# Pairing a minibinder with an SGNH/GDSL hydrolase

An isoleucine in a loop near the N-terminus marks one end of the binding site on this SGNH/GDSL hydrolase family protein from Empedobacter. The site continues over two strands and a helix, facing a 68-residue minibinder. All structures and shifts in binding described here are computed, and none has been checked by experiment.

Target sequence: MPLWNEITDLKIGIDASANFINQPIVYKKKIVVYGSSIVQGASASRPGMNYPSILTRKTGYEFINLDLSGSAKIEIELAEMIKDIQGVDLFILDCVPNSSPEEIKSRTIPFVKLLRKYHPKTPILMVESLIRPMSKFDLTAHEDMTRQNQTYRTQYDTLIKEGVKDLYLLKGDNLIGSDNEGSTDGIHPNDLGFSRLSEAIEKKVNEILSKK

Starting binder: GEIDLPTDPSPIQARVMFVRIAMAFRDEIRNNGLPLWLYAKFKDGDVAILTARYEDGVIQIRERLRRN

Here is the predicted structure of the unmutated complex.
Amino acid sequence: MPLWNEITDLKIGIDASANFINQPIVYKKKIVVYGSSIVQGASASRPGMNYPSILTRKTGYEFINLDLSGSAKIEIELAEMIKDIQGVDLFILDCVPNSSPEEIKSRTIPFVKLLRKYHPKTPILMVESLIRPMSKFDLTAHEDMTRQNQTYRTQYDTLIKEGVKDLYLLKGDNLIGSDNEGSTDGIHPNDLGFSRLSEAIEKKVNEILSKK
Amino acid sequence: GEIDLPTDPSPIQARVMFVRIAMAFRDEIRNNGLPLWLYAKFKDGDVAILTARYEDGVIQIRERLRRN
Repeated sequence: MPLWNEITDLKIGIDASANFINQPIVYKKKIVVYGSSIVQGASASRPGMNYPSILTRKTGYEFINLDLSGSAKIEIELAEMIKDIQGVDLFILDCVPNSSPEEIKSRTIPFVKLLRKYHPKTPILMVESLIRPMSKFDLTAHEDMTRQNQTYRTQYDTLIKEGVKDLYLLKGDNLIGSDNEGSTDGIHPNDLGFSRLSEAIEKKVNEILSKK
Repeated sequence: GEIDLPTDPSPIQARVMFVRIAMAFRDEIRNNGLPLWLYAKFKDGDVAILTARYEDGVIQIRERLRRN
């Protein structure tokens, strides 16, 4: 396994002047999102416009949002950490945009099976990379997204055929609309695009959790 | 903290370590409003900054890479 550049300085810190919050808020459900920069609102006008933030305001569910941007490549080491999170009502795996077809093919099934082993009944929602409006005019980008999503979908189909239960897929088509208004730069959702993505995710989450 | 820092960490090991620390202090992050952060500088000058903070019902663990 190739390693990234050697670390020459490593620091961890906490702000010693923090205010004390009196009572913890009790949330109805806990949802873990493992995702890329698109999930995290990289192009949104304000920090609260990613879909975990939009959805917690609408549903009262707690979200643990793992915004690991360029590091969201379906690494088994992250599944080894995520599996230890207790009380999870739904895992959302929104990890395709930065993953090559090779990485998706080799890493997806071990990742999902590890979570299933430690969480036998917790729903897992696999989310394909959203199809960006401008990709229709960049054939290389469109082919890359298509290949990524087809590979991810094949892994989903294999898991279903192997009998993995409570596993769901959200396809990447039209998640931010087809009118080209959901992205300003043609790559990342803008605020309208994030609102549309959050609606699509909310609908799927409600379908999954209502089956309980 | 209670978690030993690696003596020669890879980028993925640093990320896993940070997320484990953030989850171990989840209630403190949420209740005290404390941002927990990690800074990693690489030999090529790239910098990874990871933060964990509470944002209106979301425990937000976020990574940013800055290229030199």

Substitutions are always in the binder. Each mutant is compared with the parent sequence, the best design so far.

## The paired strands and adjoining loops

A40M is predicted to strengthen binding greatly and enters the parent sequence. In the binder's second strand, Ala40 touches only target Ile7, whereas methionine also reaches target Leu10. The longer, flexible side chain probably fills hydrophobic space that alanine leaves empty.

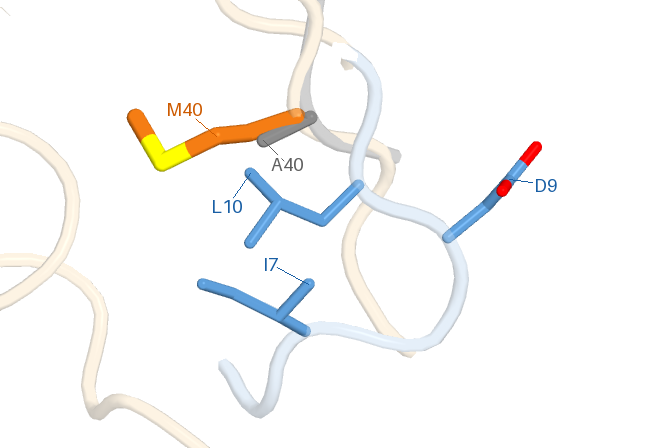
A40M, with the old side chain gray, the new one orange, and target Ile7, Asp9 and Leu10 blue. Dashes in these pictures mark polar contacts in a single prediction; the text goes by what most predictions agree on, which may be fewer bonds.

L38V with Y39R weakens the modelled interaction. On the same strand, valine keeps leucine's partners, target Leu10 and Ile12, with less bulk. Arginine replaces tyrosine's packing against target Asp9 with a salt bridge, but repulsion from target Lys11 may offset it.

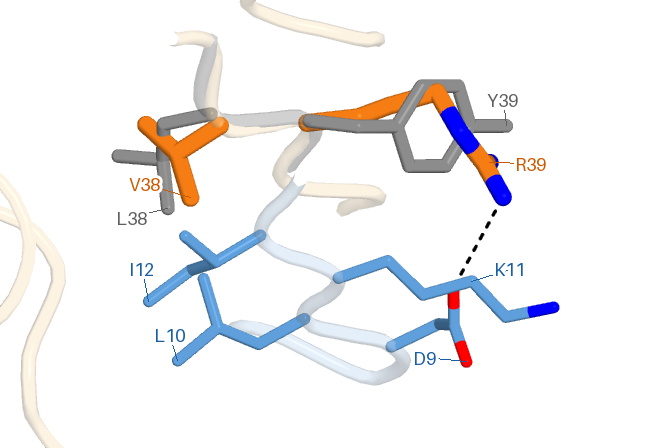
L38V and Y39R beside target Asp9 through Ile12.

The M40A and E63Q mutant is far less likely to bind, by the model. It removes the favorable methionine and neutralizes binder Glu63, which lies against target Leu68 in the parent. No reliable complex emerges, so the new contacts cannot be described.

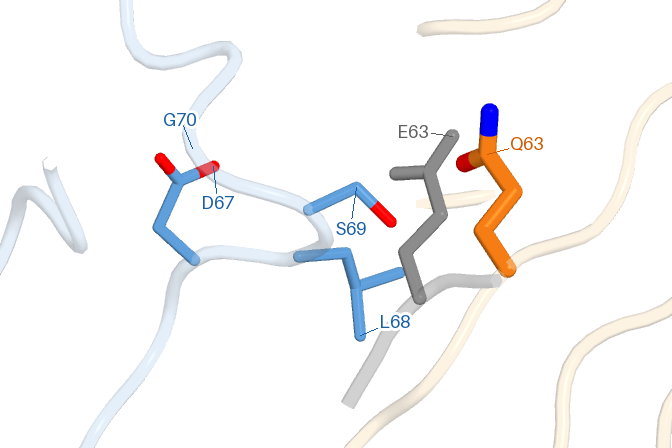
E63Q with target Asp67 through Gly70.

S10R with G57N, both in loops, is predicted to be deleterious. Arginine gains a salt bridge to target Glu77, but asparagine rests against target Thr56 without glycine's backbone hydrogen bonds to target Thr56 and Phe63. This turn may need glycine's flexibility.

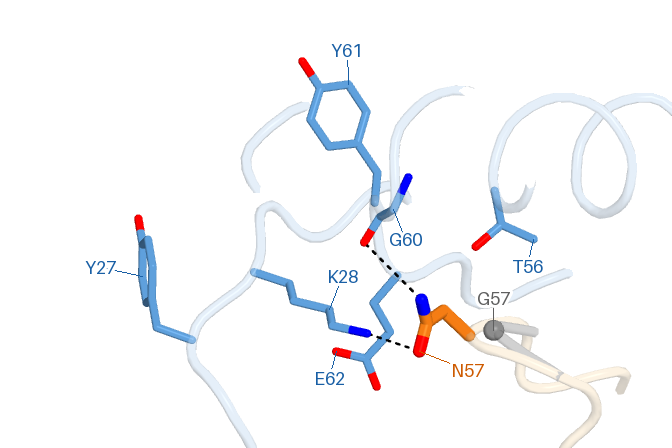
G57N near target Tyr27, Thr56 and Glu62.

With Q60Y and R62H, the modelled interaction gets much weaker. In the fourth strand, tyrosine trades glutamine's hydrogen bond to target Asn65 for bonds to target Asn50 and Ser53. Histidine bonds to target Asp67, which arginine only grazed. These contacts do not explain so large a loss.

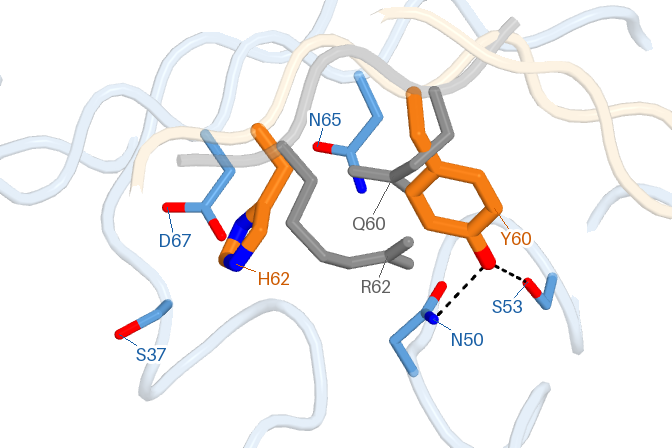
Q60Y and R62H among target Asn50, Ser53, Asn65 and Asp67.

## The two ends of the strand pairing

L34F with F42K is predicted to weaken binding sharply. At the start of the second strand, phenylalanine keeps leucine's contact with target Ile14 and adds target Ser17. At its other end, lysine loses the packing of binder Phe42 against target Asn5 and Ile7, plausibly the costlier change.

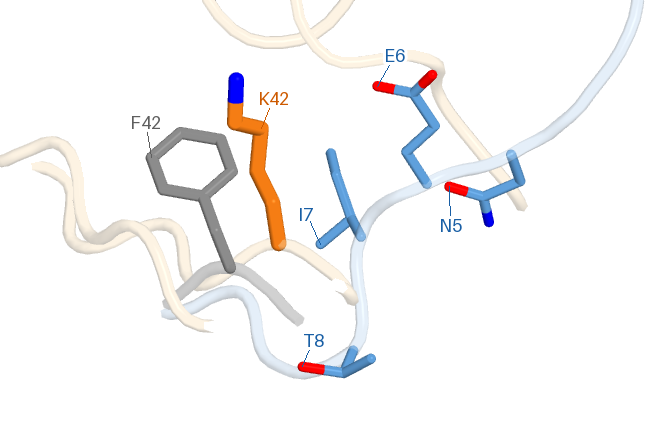
F42K beside target Asn5 through Thr8.

F42P with G57D makes binding less likely, by the model. Aspartate replaces glycine's backbone bonds with a salt bridge to target Arg57, while proline only skims the target loop that phenylalanine covered. Either substitution could be responsible.

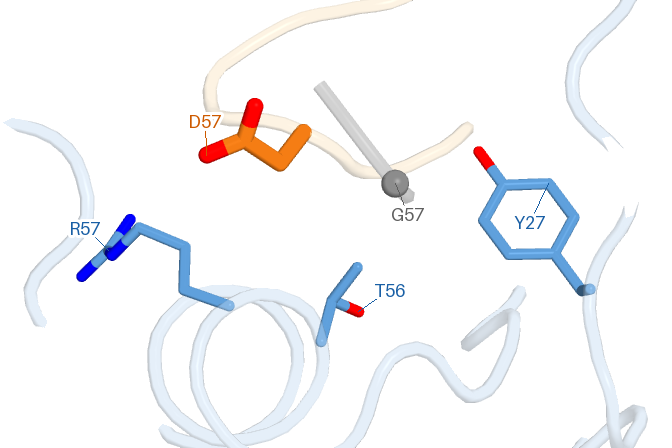
G57D near target Tyr27, Thr56 and Arg57.

A14Q with E63Q is predicted to be strongly deleterious. In the binder's helix, Gln14 reaches target Leu10, which alanine hardly met. Binder Gln63 loses glutamate's hydrogen bond to the target Gly70 backbone, though it gains others, including to target Ser69 and Ser71. Both mutants containing E63Q fare badly, suggesting a preference for glutamate, but neither isolates it.

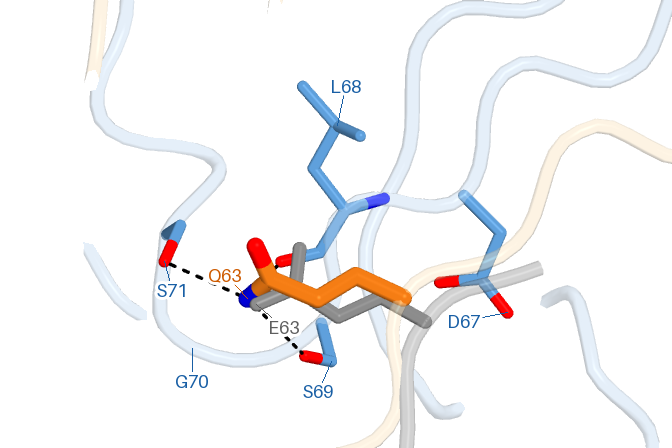
E63Q against target Asp67 through Ser71.

F42L is predicted to be neutral, and the parent sequence stays. Leucine packs against target Asn5 and Ile7 just as phenylalanine does. Taken with the lysine and proline mutants, this suggests that hydrophobic bulk matters here more than an aromatic ring.

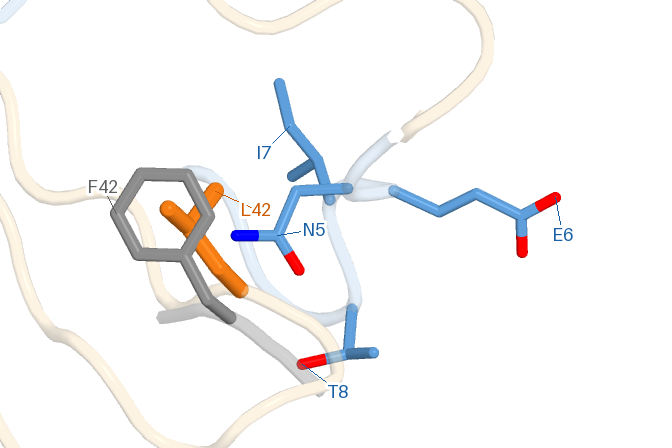
F42L beside target Asn5 through Thr8.

## The binder's helix and second strand

R26H with P35R strengthens the modelled interaction, and both join the parent sequence. In the helix, histidine removes a positive charge near target Lys30 and hydrogen-bonds to target Glu62. In the strand, arginine keeps proline's backbone bond to target Asp15 and adds a salt bridge. Better charge matching at either site could account for the gain. The binder's N-terminus also pairs with target Ile12 and Ile14, but it does so in several discarded mutants too.

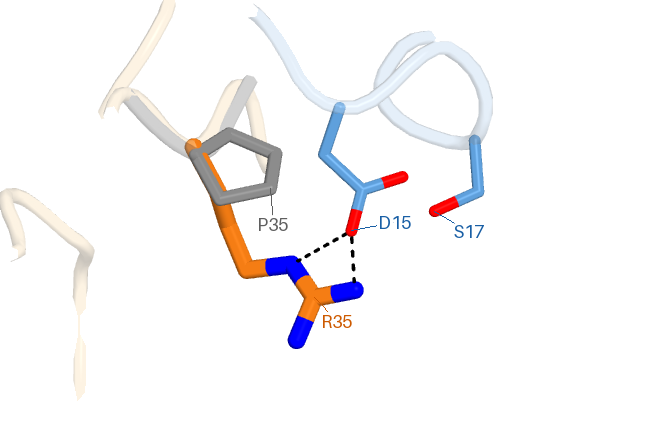
P35R with target Asp15 and Ser17.

N31L with L34M leaves predicted binding about the same, and neither is kept. Binder Leu31 gains a backbone bond to target Asn22, which asparagine only brushed. Methionine takes over leucine's contact with target Ile14, an apparently even hydrophobic exchange.

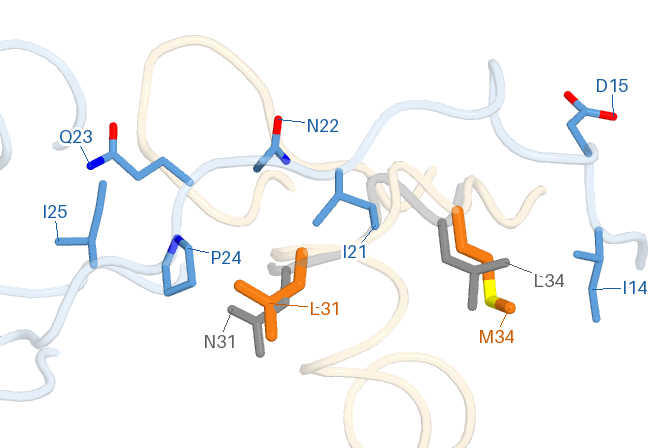
N31L and L34M near target Ile14, Ile21 and Asn22.

The W37H and D44I mutant is much less likely to bind, by the model. Binder Trp37 lies across target Lys11 to Gly13 and forms a backbone bond to the latter, while the smaller histidine loses both packing and bond. Isoleucine adds a contact with target Asn5 where aspartate had no stable partner, apparently too little to compensate.

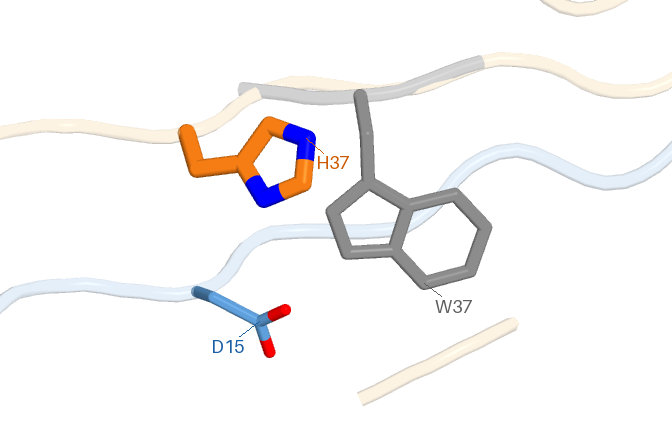
W37H near target Asp15, with the old binder superimposed on the new pose.

H26F with K43R is predicted to be neutral and is not retained. Phenylalanine exchanges histidine's bond to target Glu62 for packing against target Ile64. Arginine keeps lysine's backbone bond to target Glu6, adding a salt bridge there and contacts with target Trp4 and Thr8. Extra contacts need not improve a design.

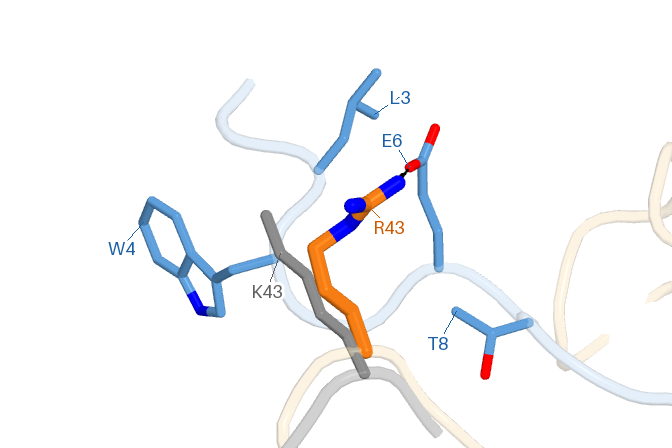
K43R beside target Trp4, Glu6 and Thr8.

## The polar rim and hydrophobic patches

P9V with R53E is predicted to be beneficial, and both are carried forward. Valine, like proline, scarcely meets the target. In the third strand, arginine had no stable partner, whereas glutamate hydrogen-bonds to target Ser17 and Asn19. A carboxylate suits these donors, making R53E the likelier contributor, although it is not tested alone.

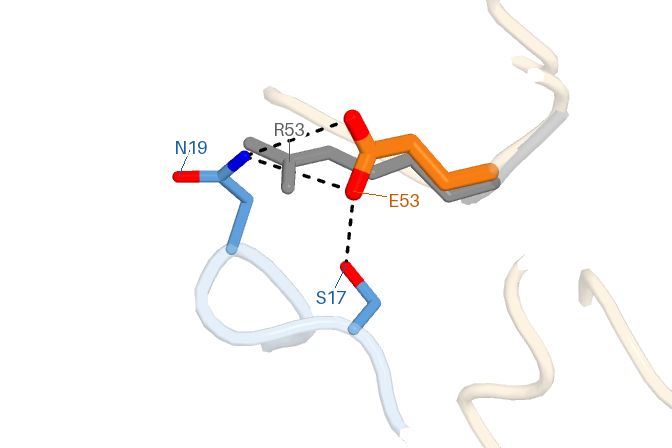
R53E with target Ser17 and Asn19.

With I12L and G57V, the modelled interaction becomes far weaker. In the helix, leucine keeps isoleucine's contacts with target Glu75 and Glu77 but loses target Leu78. Valine adds packing against target Ile25, Thr56 and Arg57, yet its branched side chain may strain the turn that glycine occupied.

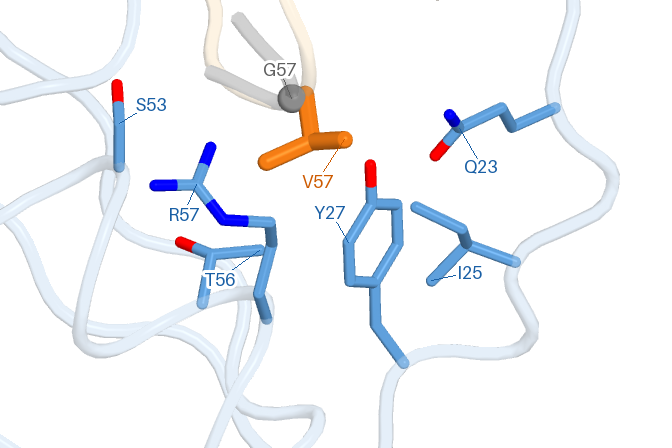
G57V among target Ile25, Tyr27, Thr56 and Arg57.

R15Y with E53N is predicted to weaken binding. Tyrosine settles against target Leu68 and Leu78, giving up arginine's hydrogen bond to target Ser71. Asparagine loses glutamate's bonds to target Ser17 and Asn19. The new packing seems not to repay the lost polar contacts.

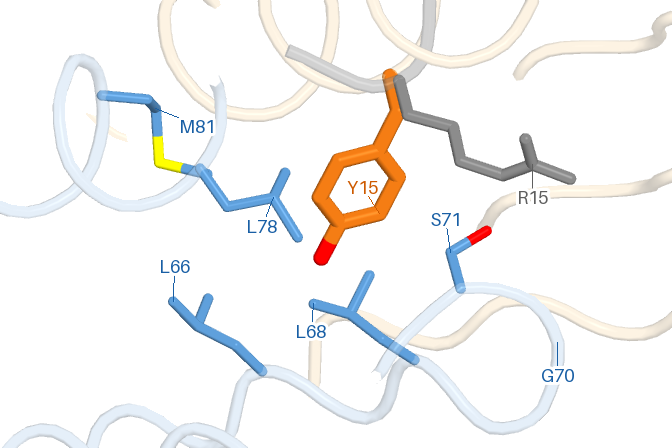
R15Y near target Leu68, Gly70, Ser71 and Leu78.

R30V with L38E lowers the modelled likelihood of binding. Valine lacks arginine's reach to the target Gln23 backbone and target Tyr27. Glutamate loses leucine's contact with target Ile12 and puts a charge against target Leu10, probably a poor match for that nonpolar surface.

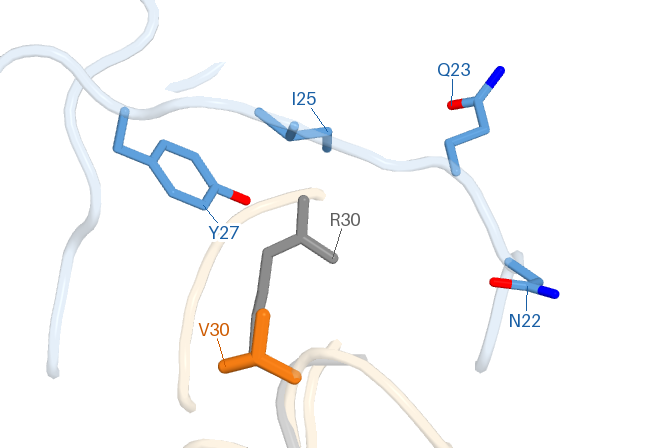
R30V near target Gln23, Ile25 and Tyr27.

L38W with R62N is predicted to be deleterious. Tryptophan retains leucine's partners, target Leu10 and Ile12, but binder Met40 loses target Ile7 and binder Ala14 loses target Leu10, possibly through crowding. Asparagine touches target Gln40 where arginine made only glancing contacts, and its effect cannot be separated.

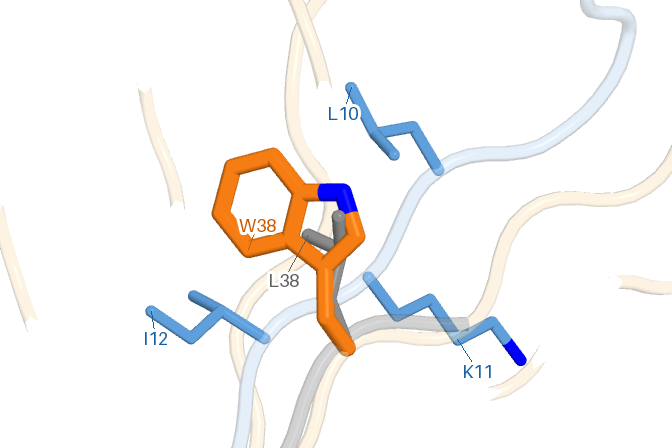
L38W against target Leu10, Lys11 and Ile12.

## The whole interface

The best design carries P9V, R26H, P35R, A40M and R53E, and is predicted to bind far better than the starting binder.

Final binder: GEIDLPTDVSPIQARVMFVRIAMAFHDEIRNNGLRLWLYMKFKDGDVAILTAEYEDGVIQIRERLRRN

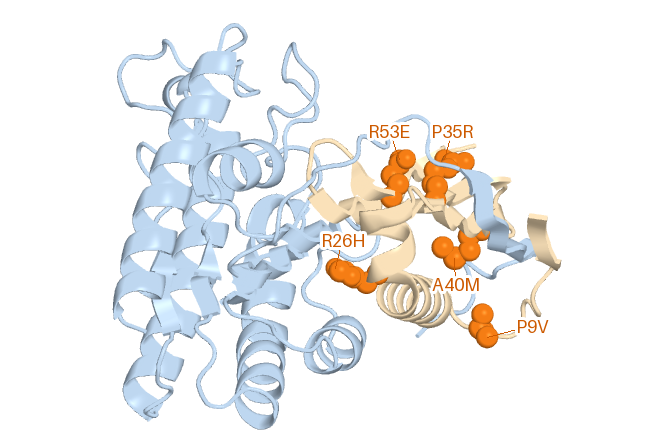
The final complex, with the target pale blue, the binder pale orange and side chains that differ from the start as orange spheres.

The predictions favor a binder that pairs its backbone with both target strands and covers target Ile7, Leu10 and Ile12 with well-fitted hydrophobic side chains. Binder Met40 has the clearest support, and position 42 accepts phenylalanine or leucine. Paired substitutions suggest keeping binder Trp37 and Leu38 on this patch, and binder Ile12 against the target helix.

At the polar edges, the model favors binder Arg35 opposite target Asp15, binder Glu53 beside target Ser17 and Asn19, and histidine or phenylalanine at position 26. Binder Arg15, Arg30, Gln60 and Glu63 also appear worth preserving, though all this evidence comes from double mutants. The predictions argue against replacing binder Gly57, changing the size or charge of position 38, or giving up the packing at positions 37 and 42.